The target is an IS200-family transposase from an unclassified member of the Parcubacteria group, possibly a single domain of it: MITVNLHILLFSLQIHLCWITKYRYKVLKDQIGQRAKTLIRRICTEENVEIISGSISPDHVHLLVSIDPSLSISKLVKYLKGKTSRRLQMEFPELGKKYWEQHLWARGYFAVTVGNVTAKMIEEYINHHFEGKEHEDSFRVEQ

The starting design is a 93-residue minibinder: QKILDFKFKVDEDNNVEMSLITDDGEEYKVELKYKKSKKMTKEEKKSYYFLLAIALNTLELFLKAEGLKPDYRFEYRGKKYSFDEFKEFVEKQ

This is the structural model for those sequences.
């Protein structure tokens, strides 16, 4: 809790999230990656979660989000992982076959609360693959 | 600034909590949520160590933001590591 309340009294919490594909299969490319981005945005909108920055790499997802302090991080991650796993496997039969219609995502997730200064450093870390490229979108799919 | 206290804990469910306390009272807490209390398969270990690497990178970013260096040692399953050694170990898993 001290990391949440250390120096800055925040009206919202900024959270860095990361989770990965089961077996680290590099499946989040092209259409699948773009659809995962759309689904994640939709779920976050429905949960009143603002995406500050994010990236979808072929085998993992990074999100930097702003949330209401009353929102359970574990519940948010459960929604994100569960709904995207079901929708992506339904919409992409080859993905459903690869995972035998089971879990798309590996067990576990990373989460940490961040302050405004450290959020910029986390954002740069998330976007390392896009360094040197002009960005119009803070939530991108790695090409 | 100096690190007064460092805590590194892996619980029976393989959740990780790291915390640092500096001499001016700042505390940094980084956690990995995994929730598996039995032996991990080889595939599960790869996933776990990937997330642990992210946690270590995040801790390093927080320390750099405060102008601090990690000069403590990790003990993990009976072996001691510097921060850089532990980071390398985790990344090679």

The site is a stretch of the target's β-sheet and the loops beside it. One target strand runs from Tyr109 to Gly115, neighbouring strands contribute Cys18, Ile20, His60 and His62, and the loops supply Tyr23, Arg24, Asp59 and Arg107. The binder lays its third strand alongside target Tyr109 and its helix across the sheet. Every structure and outcome here is a computer prediction, with no binding measured.

Round 1 mutates binder phenylalanine 50 to threonine and isoleucine 54 to leucine, both in the helix. Phe50 rests on target Ile20, Arg24 and His60, and Ile54 on target Cys18, His62 and Phe110. The variant's predicted affinity is much higher than that of the start, and it becomes the best design so far. Thr50 stays against Ile20 and hydrogen-bonds to Arg24, Leu54 keeps only Phe110, and binder Leu51 now reaches Phe110 too. Several contacts are lost, so the gain may reflect the new hydrogen bond or leucine's better fit to a helix; the two mutations cannot be separated.

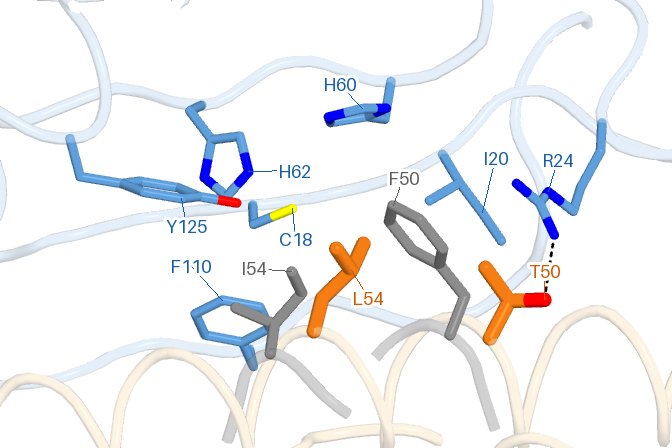
Binder isoleucine 54 to leucine and phenylalanine 50 to threonine near target Ile20, Arg24 and Phe110, with old side chains gray, new ones orange and target residues blue. Here and below, any dashes link polar atoms that lie close in one sampled model; only those that persist from model to model count as bonds in the text.

Round 2 changes binder leucine 51 to serine. This helix leucine sits against target Cys18, Gly108, Tyr109 and Phe110. The mutation likely makes a far looser binder than the best design so far and is dropped. No reliable complex is predicted, probably because a small polar side chain cannot fill this largely nonpolar spot.

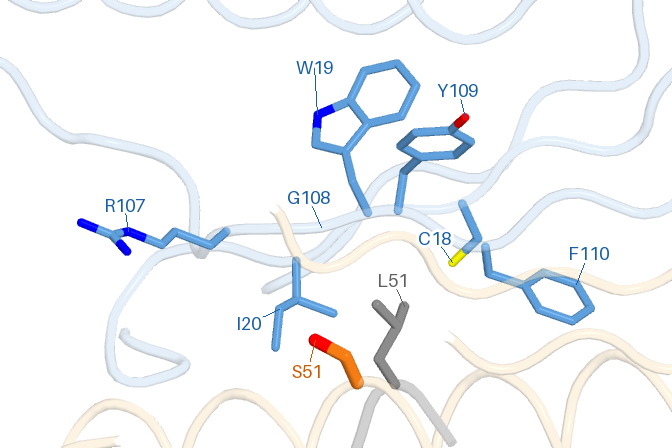
Binder leucine 51 to serine beside target Cys18, Gly108, Tyr109 and Phe110.

Round 3 changes binder valine 16 to isoleucine, on the second strand, where valine has no consistent contact with the target. The calculations indicate a roughly neutral effect on complex formation, and Val16 stays. Isoleucine makes no steady contact either, which presumably explains the indifference.

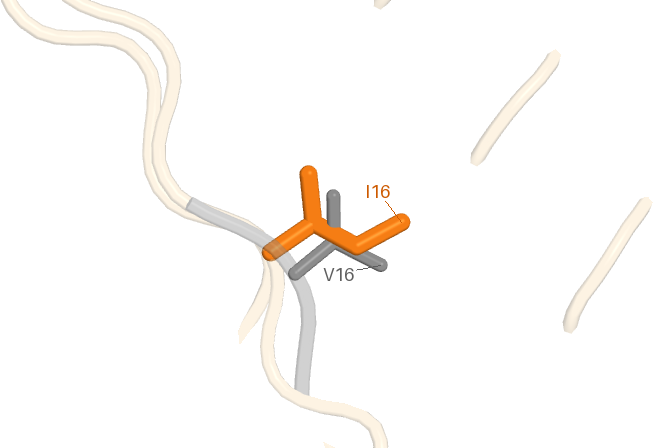
Binder valine 16 to isoleucine, with no target residue near enough to draw.

Round 4 combines binder valine 30 to isoleucine, glutamate 43 to lysine and leucine 51 to lysine. Val30, on the third strand, touches target Val112; Glu43, in the helix, touches target Tyr23; and Leu51 occupies its spot by target Phe110. Predicted affinity seems far lower than for the best design so far, so none is kept. The binder has no dependable placement. Burying a charge at position 51 is a plausible cause, though Lys43 could also be repelled by target Arg24.

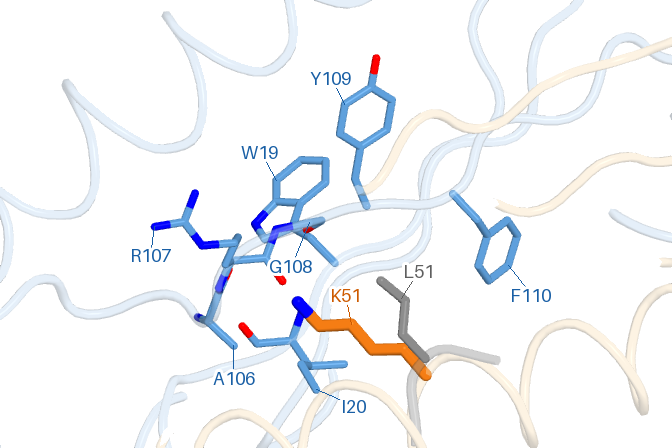
Binder leucine 51 to lysine, laid onto the earlier pose, near target Ile20, Tyr109 and Phe110.

Round 5 mutates binder serine 47 to phenylalanine, leucine 54 to tyrosine and phenylalanine 62 to tyrosine, all in the helix. Ser47 grazes target Ile20, Tyr23 and Ala106, Leu54 meets Phe110, and Phe62 lies on Val112 and Val114. The set likely loosens binding greatly and is discarded. The complex becomes uncertain, perhaps because new rings and hydroxyls crowd the face that must lie against the sheet.

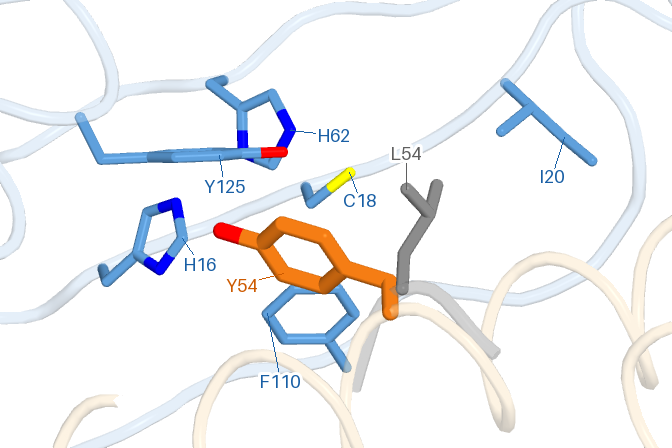
Binder leucine 54 to tyrosine, laid onto the earlier pose, near target Cys18, His62 and Phe110.

Round 6 changes binder glutamate 26 to valine, at a third-strand position with no steady target contact. The calculations indicate that this disfavors complex formation, and it is not kept. Val26 brushes target Val114, while binder Leu51 loses its contact with target Phe110. The local contacts do not explain the decline.

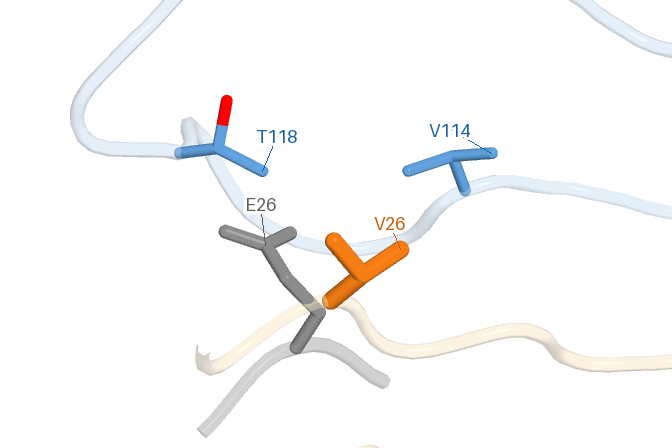
Binder glutamate 26 to valine near target Val114 and Thr118, with the old binder laid onto the new pose.

Round 7 pairs binder leucine 54 to isoleucine with alanine 55 to valine; both old residues lean on target Phe110. Modelled affinity appears far below that of the best design so far, which stands. No trustworthy complex emerges. Two adjacent β-branched side chains may strain the helix or fit poorly against the ring, although isoleucine 54 did allow a complex in the starting design.

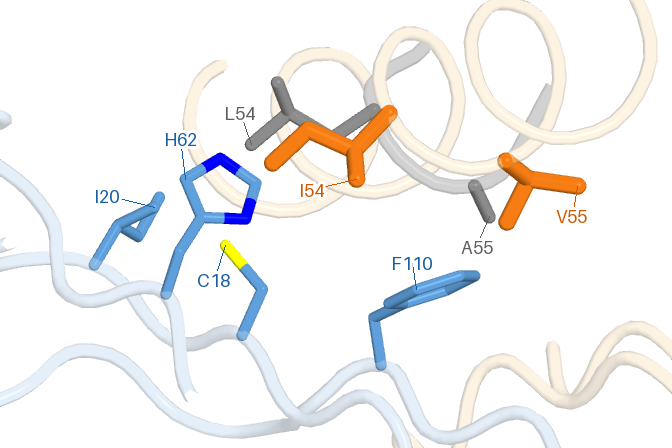
Binder leucine 54 to isoleucine and alanine 55 to valine near target Cys18, His62 and Phe110.

Round 8 mutates binder leucine 32 to lysine and glutamate 43 to phenylalanine. Leu32, on the third strand, lightly contacts target Tyr109 and Phe110, and Glu43 rests on target Tyr23. The pair likely gives a much looser binder and is rejected. With no settled pose to inspect, either a charge at the strand's nonpolar junction or the loss of an acid near target Arg24 could be responsible.

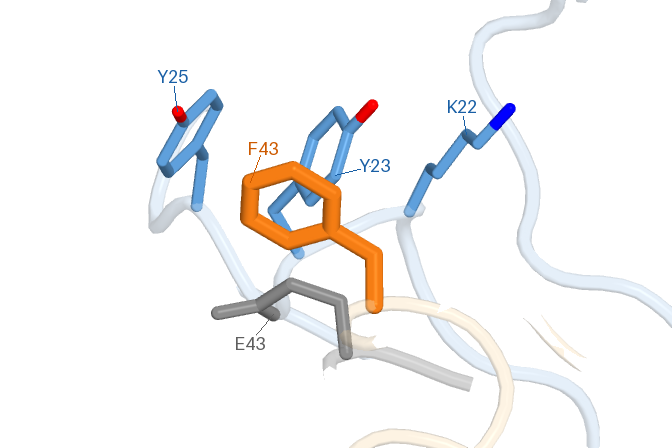
Binder glutamate 43 to phenylalanine, laid onto the earlier pose, beside target Lys22, Tyr23 and Tyr25.

Round 9 changes binder valine 30 to isoleucine and lysine 33 to arginine. Val30 touches target Val112, and Lys33 both rests on target Tyr109 and hydrogen-bonds to it, backbone to backbone. The calculations count against complex formation, so both are dropped. The new residues preserve those contacts, while binder Tyr28 gains target Thr118 and binder Phe62 loses target Val114. The extra bulk may shift the packing, but the cause is unclear.

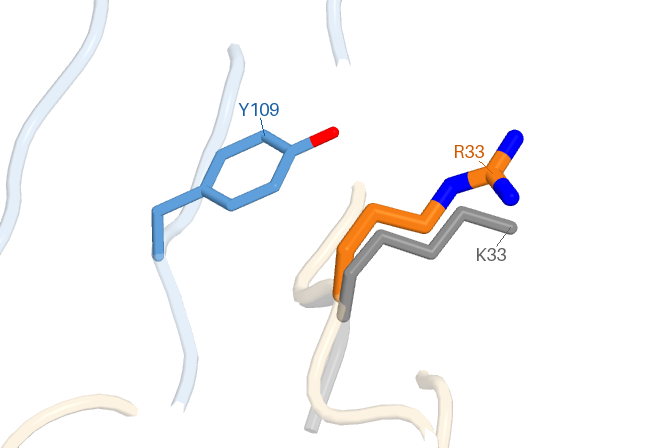
Binder lysine 33 to arginine beside target Tyr109.

Round 10 combines binder valine 30 to aspartate, lysine 33 to glutamine and alanine 55 to methionine, at residues touching target Val112, Tyr109 and Phe110 respectively. Predicted affinity seems much lower, and the best design so far is unchanged. The binder finds no convincing position. Aspartate is a reasonable suspect, since it suits β-strands poorly and puts a charge against a valine.

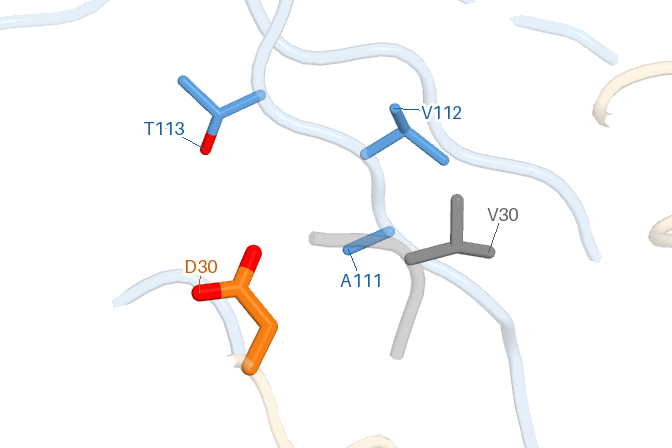
Binder valine 30 to aspartate, laid onto the earlier pose, beside target Ala111, Val112 and Thr113.

Round 11 mutates binder leucine 32 to isoleucine, glutamate 43 to lysine and alanine 55 to tyrosine. Leu32 skims target Tyr109 and Phe110, Glu43 meets Tyr23, and Ala55 meets Phe110. Together they likely make a far looser binder, and all are discarded. No dependable complex forms in the model. A rigid ring may not fit at position 55, and the charge reversal at 43 is again a candidate.

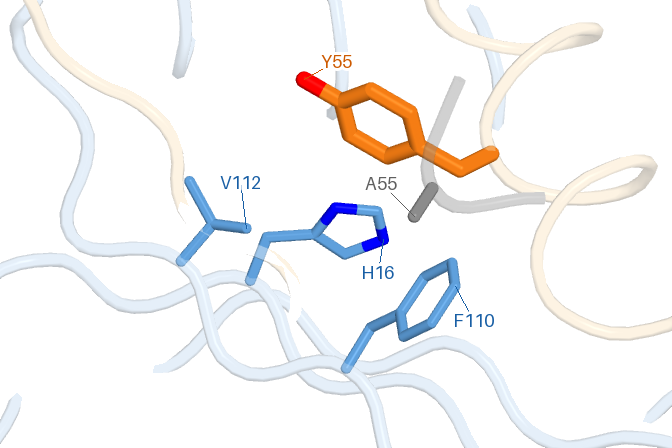
Binder alanine 55 to tyrosine near target His16, Phe110 and Val112.

Round 12 changes binder lysine 29 to arginine, tyrosine 34 to alanine and alanine 65 to proline. Lys29, on the third strand, grazes target Ala111 through Thr113; Tyr34, in the following loop, lies against Arg107; and Ala65, in the helix, touches Met121. The calculations strongly disfavor complex formation, and none is retained. The pose is unresolved, possibly because alanine strips away the ring against Arg107 or because proline disrupts the helix.

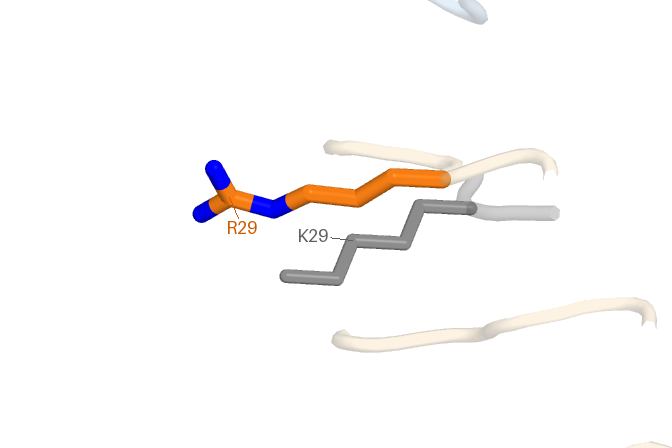
Binder lysine 29 to arginine, with no target residue within drawing range.

Round 13 changes binder leucine 51 to phenylalanine, at the spot bounded by target Cys18, Gly108, Tyr109 and Phe110. Predicted affinity appears far lower than for the best design so far, so leucine stays. The model cannot place the binder reliably. Since serine also fails on its own, this spot seems to demand a particular size and shape as well as nonpolar character.

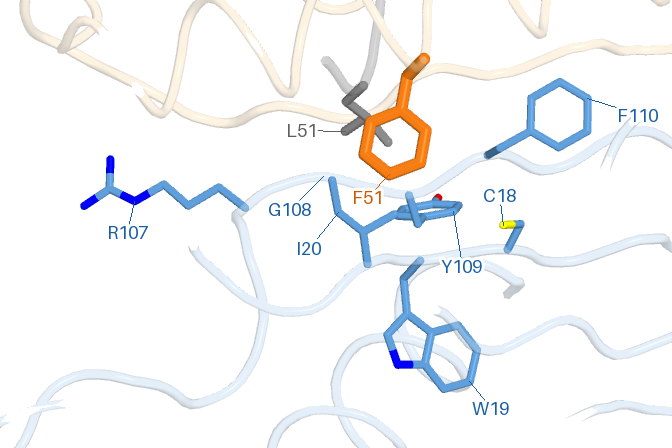
Binder leucine 51 to phenylalanine beside target Cys18, Gly108, Tyr109 and Phe110.

Round 14 mutates binder glutamate 31 to aspartate, lysine 35 to tyrosine and serine 47 to proline. Glu31 pairs its backbone with target Ala111, Lys35 in the loop brushes Arg107, and Ser47 lightly meets Ile20, Tyr23 and Ala106. The trio likely loosens binding severely and is dropped. No firm pose results. Proline within the helix and aspartate in the pairing strand could each undermine the binder's structure.

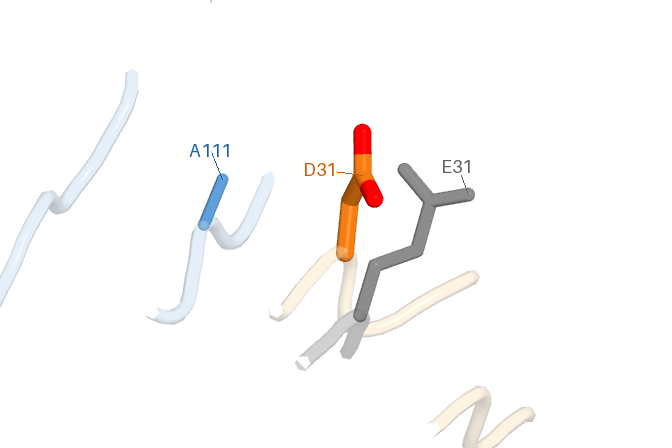
Binder glutamate 31 to aspartate, laid onto the earlier pose, opposite target Ala111.

Round 15 changes binder serine 47 to aspartate, where serine only skims target Ile20, Tyr23 and Ala106. The calculations indicate that this strongly favors complex formation, and the variant becomes the best design so far. Asp47 settles against Ile20 and Ala106, hydrogen-bonds to the Tyr23 backbone and forms a salt bridge with target Arg24. Binder Glu43 now bridges to Arg24 too, binder Lys46 lies against it, and binder Leu32 closes onto target Phe110. The carboxylate appears to anchor the helix by matching both the loop's charge and its backbone.

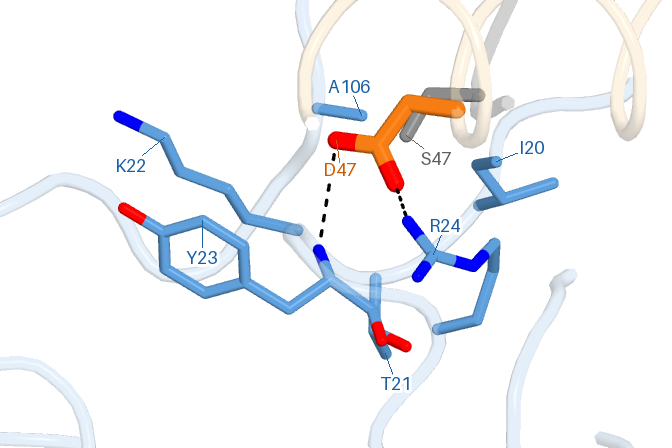
Binder serine 47 to aspartate among target Ile20, Tyr23, Arg24 and Ala106.

Round 16 changes binder alanine 55 to methionine, where alanine touches target Phe110. Modelled affinity seems about the same as for the best design so far, and Ala55 is retained. Methionine keeps that contact and adds none. Its flexible chain apparently finds room, which suggests it was not the main problem in round 10, though the background differs.

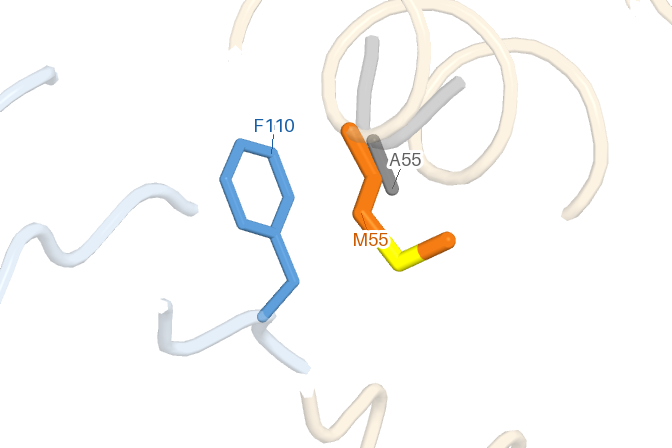
Binder alanine 55 to methionine beside target Phe110.

Round 17 combines binder serine 19 to isoleucine, glutamate 26 to valine and threonine 50 to tyrosine. Ser19, on the second strand, and Glu26 have no steady target contacts, while Thr50 lies on target Ile20 and Arg24. The set likely makes a tighter binder, and all three carry forward in the best design so far. Tyr50 keeps those contacts and reaches target Asp59 with a hydrogen bond, and binder Tyr34 gains a backbone hydrogen bond to target Arg107. Ile19 makes no steady contact, and Val26, unfavorable alone earlier, only brushes target Val114 and Gly115. Tyrosine is thus the likeliest contributor, though it is not isolated.

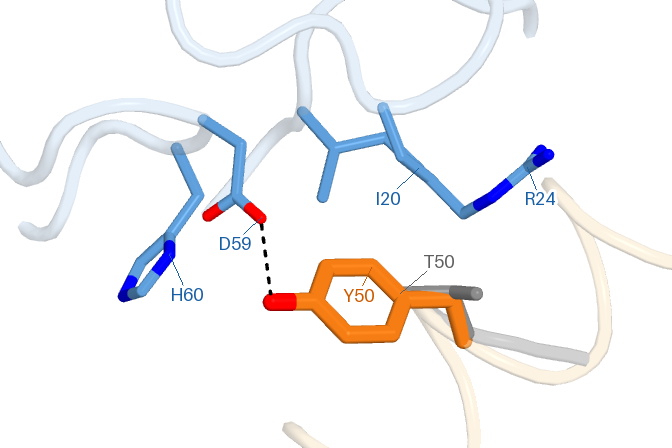
Binder threonine 50 to tyrosine among target Ile20, Arg24, Asp59 and His60.

Round 18 mutates binder tyrosine 28 to leucine, leucine 51 to lysine and leucine 54 to valine. Tyr28, on the third strand, covers target Val114; Leu51 now meets Ile20, Gly108, Tyr109 and Phe110; and Leu54 meets His60 and Phe110. The calculations weigh heavily against complex formation, and the set is rejected. The binder again lacks a reliable placement, consistent with a buried charge at 51, although the two smaller side chains may also cost packing.

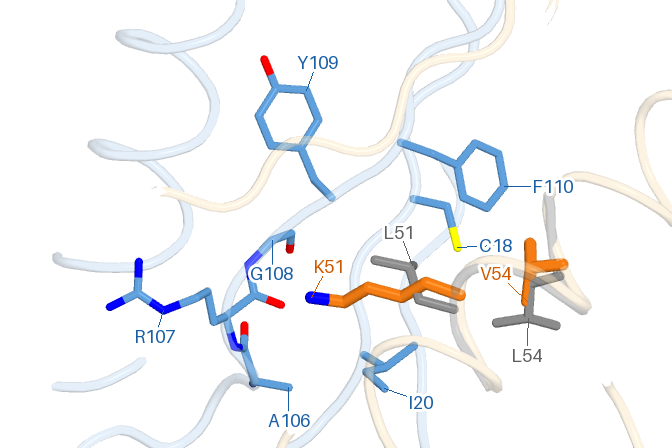
Binder leucine 51 to lysine and leucine 54 to valine, laid onto the earlier pose, near target Ile20, Tyr109 and Phe110.

Round 19 changes binder glutamate 31 to asparagine, tyrosine 50 to threonine and leucine 54 to isoleucine. Glu31 pairs with the target Ala111 backbone, Tyr50 touches Ile20, Arg24 and Asp59, and Leu54 touches His60 and Phe110. Predicted affinity appears lower than for the best design so far, so none is kept. Asn31 and Ile54 preserve their predecessors' contacts and binder Leu51 gains target Cys18, but Thr50 falls short of Asp59 and binder Tyr34 loses its hydrogen bond to Arg107. This supports a role for Tyr50 without proving it.

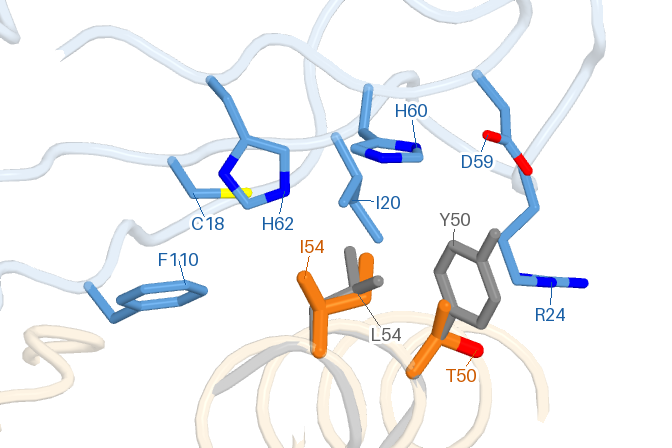
Binder leucine 54 to isoleucine and tyrosine 50 to threonine near target Arg24, Asp59, His60 and Phe110.

The best design overall comes from round 17 and is predicted to bind far better than the start, with a confidently modelled interface. It carries Ile19, Val26, Asp47, Tyr50 and Leu54: QKILDFKFKVDEDNNVEMILITDDGVEYKVELKYKKSKKMTKEEKKDYYYLLALALNTLELFLKAEGLKPDYRFEYRGKKYSFDEFKEFVEKQ

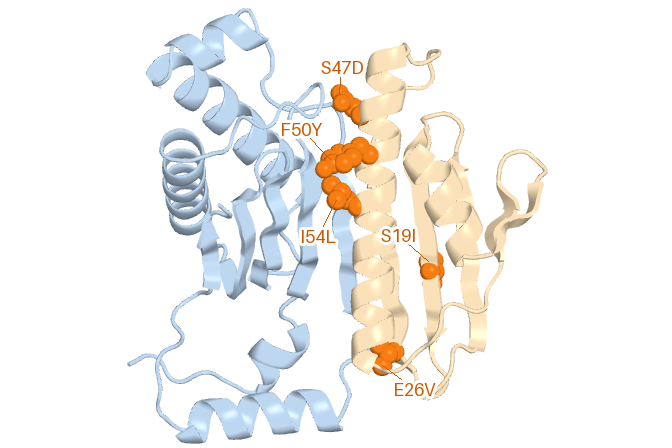
The final complex, with the target pale blue, the binder pale orange and side chains that differ from the start as orange spheres.

The predictions favor a binder that extends the target's sheet and covers it with a helix. Binder Glu27, Lys29, Glu31 and Lys33 pair their backbones with target Gly115, Thr113, Ala111 and Tyr109. Between them, binder Tyr28, Val30 and Leu32 offer nonpolar surfaces to target Val114, Val112 and Phe110, and binder Tyr34 holds target Arg107.

On the helix, the predictions favor leucine at 51, where both serine and phenylalanine fail alone. Leucine at 54 and alanine or flexible methionine at 55 suit target Phe110, with binder Thr58 and Phe62 continuing the packing. The target's Arg24 loop calls for acids, most clearly aspartate at 47, supported by Glu43. Tyrosine at 50 appears to suit Ile20 and Arg24 while reaching Asp59.

The changes to avoid, inferred mostly from combined mutations, are charges at binder positions 30, 32 and 51, loss of the acid at 43, rings at 47, 54 and 55, β-branched residues at 54 and 55, and proline in the helix.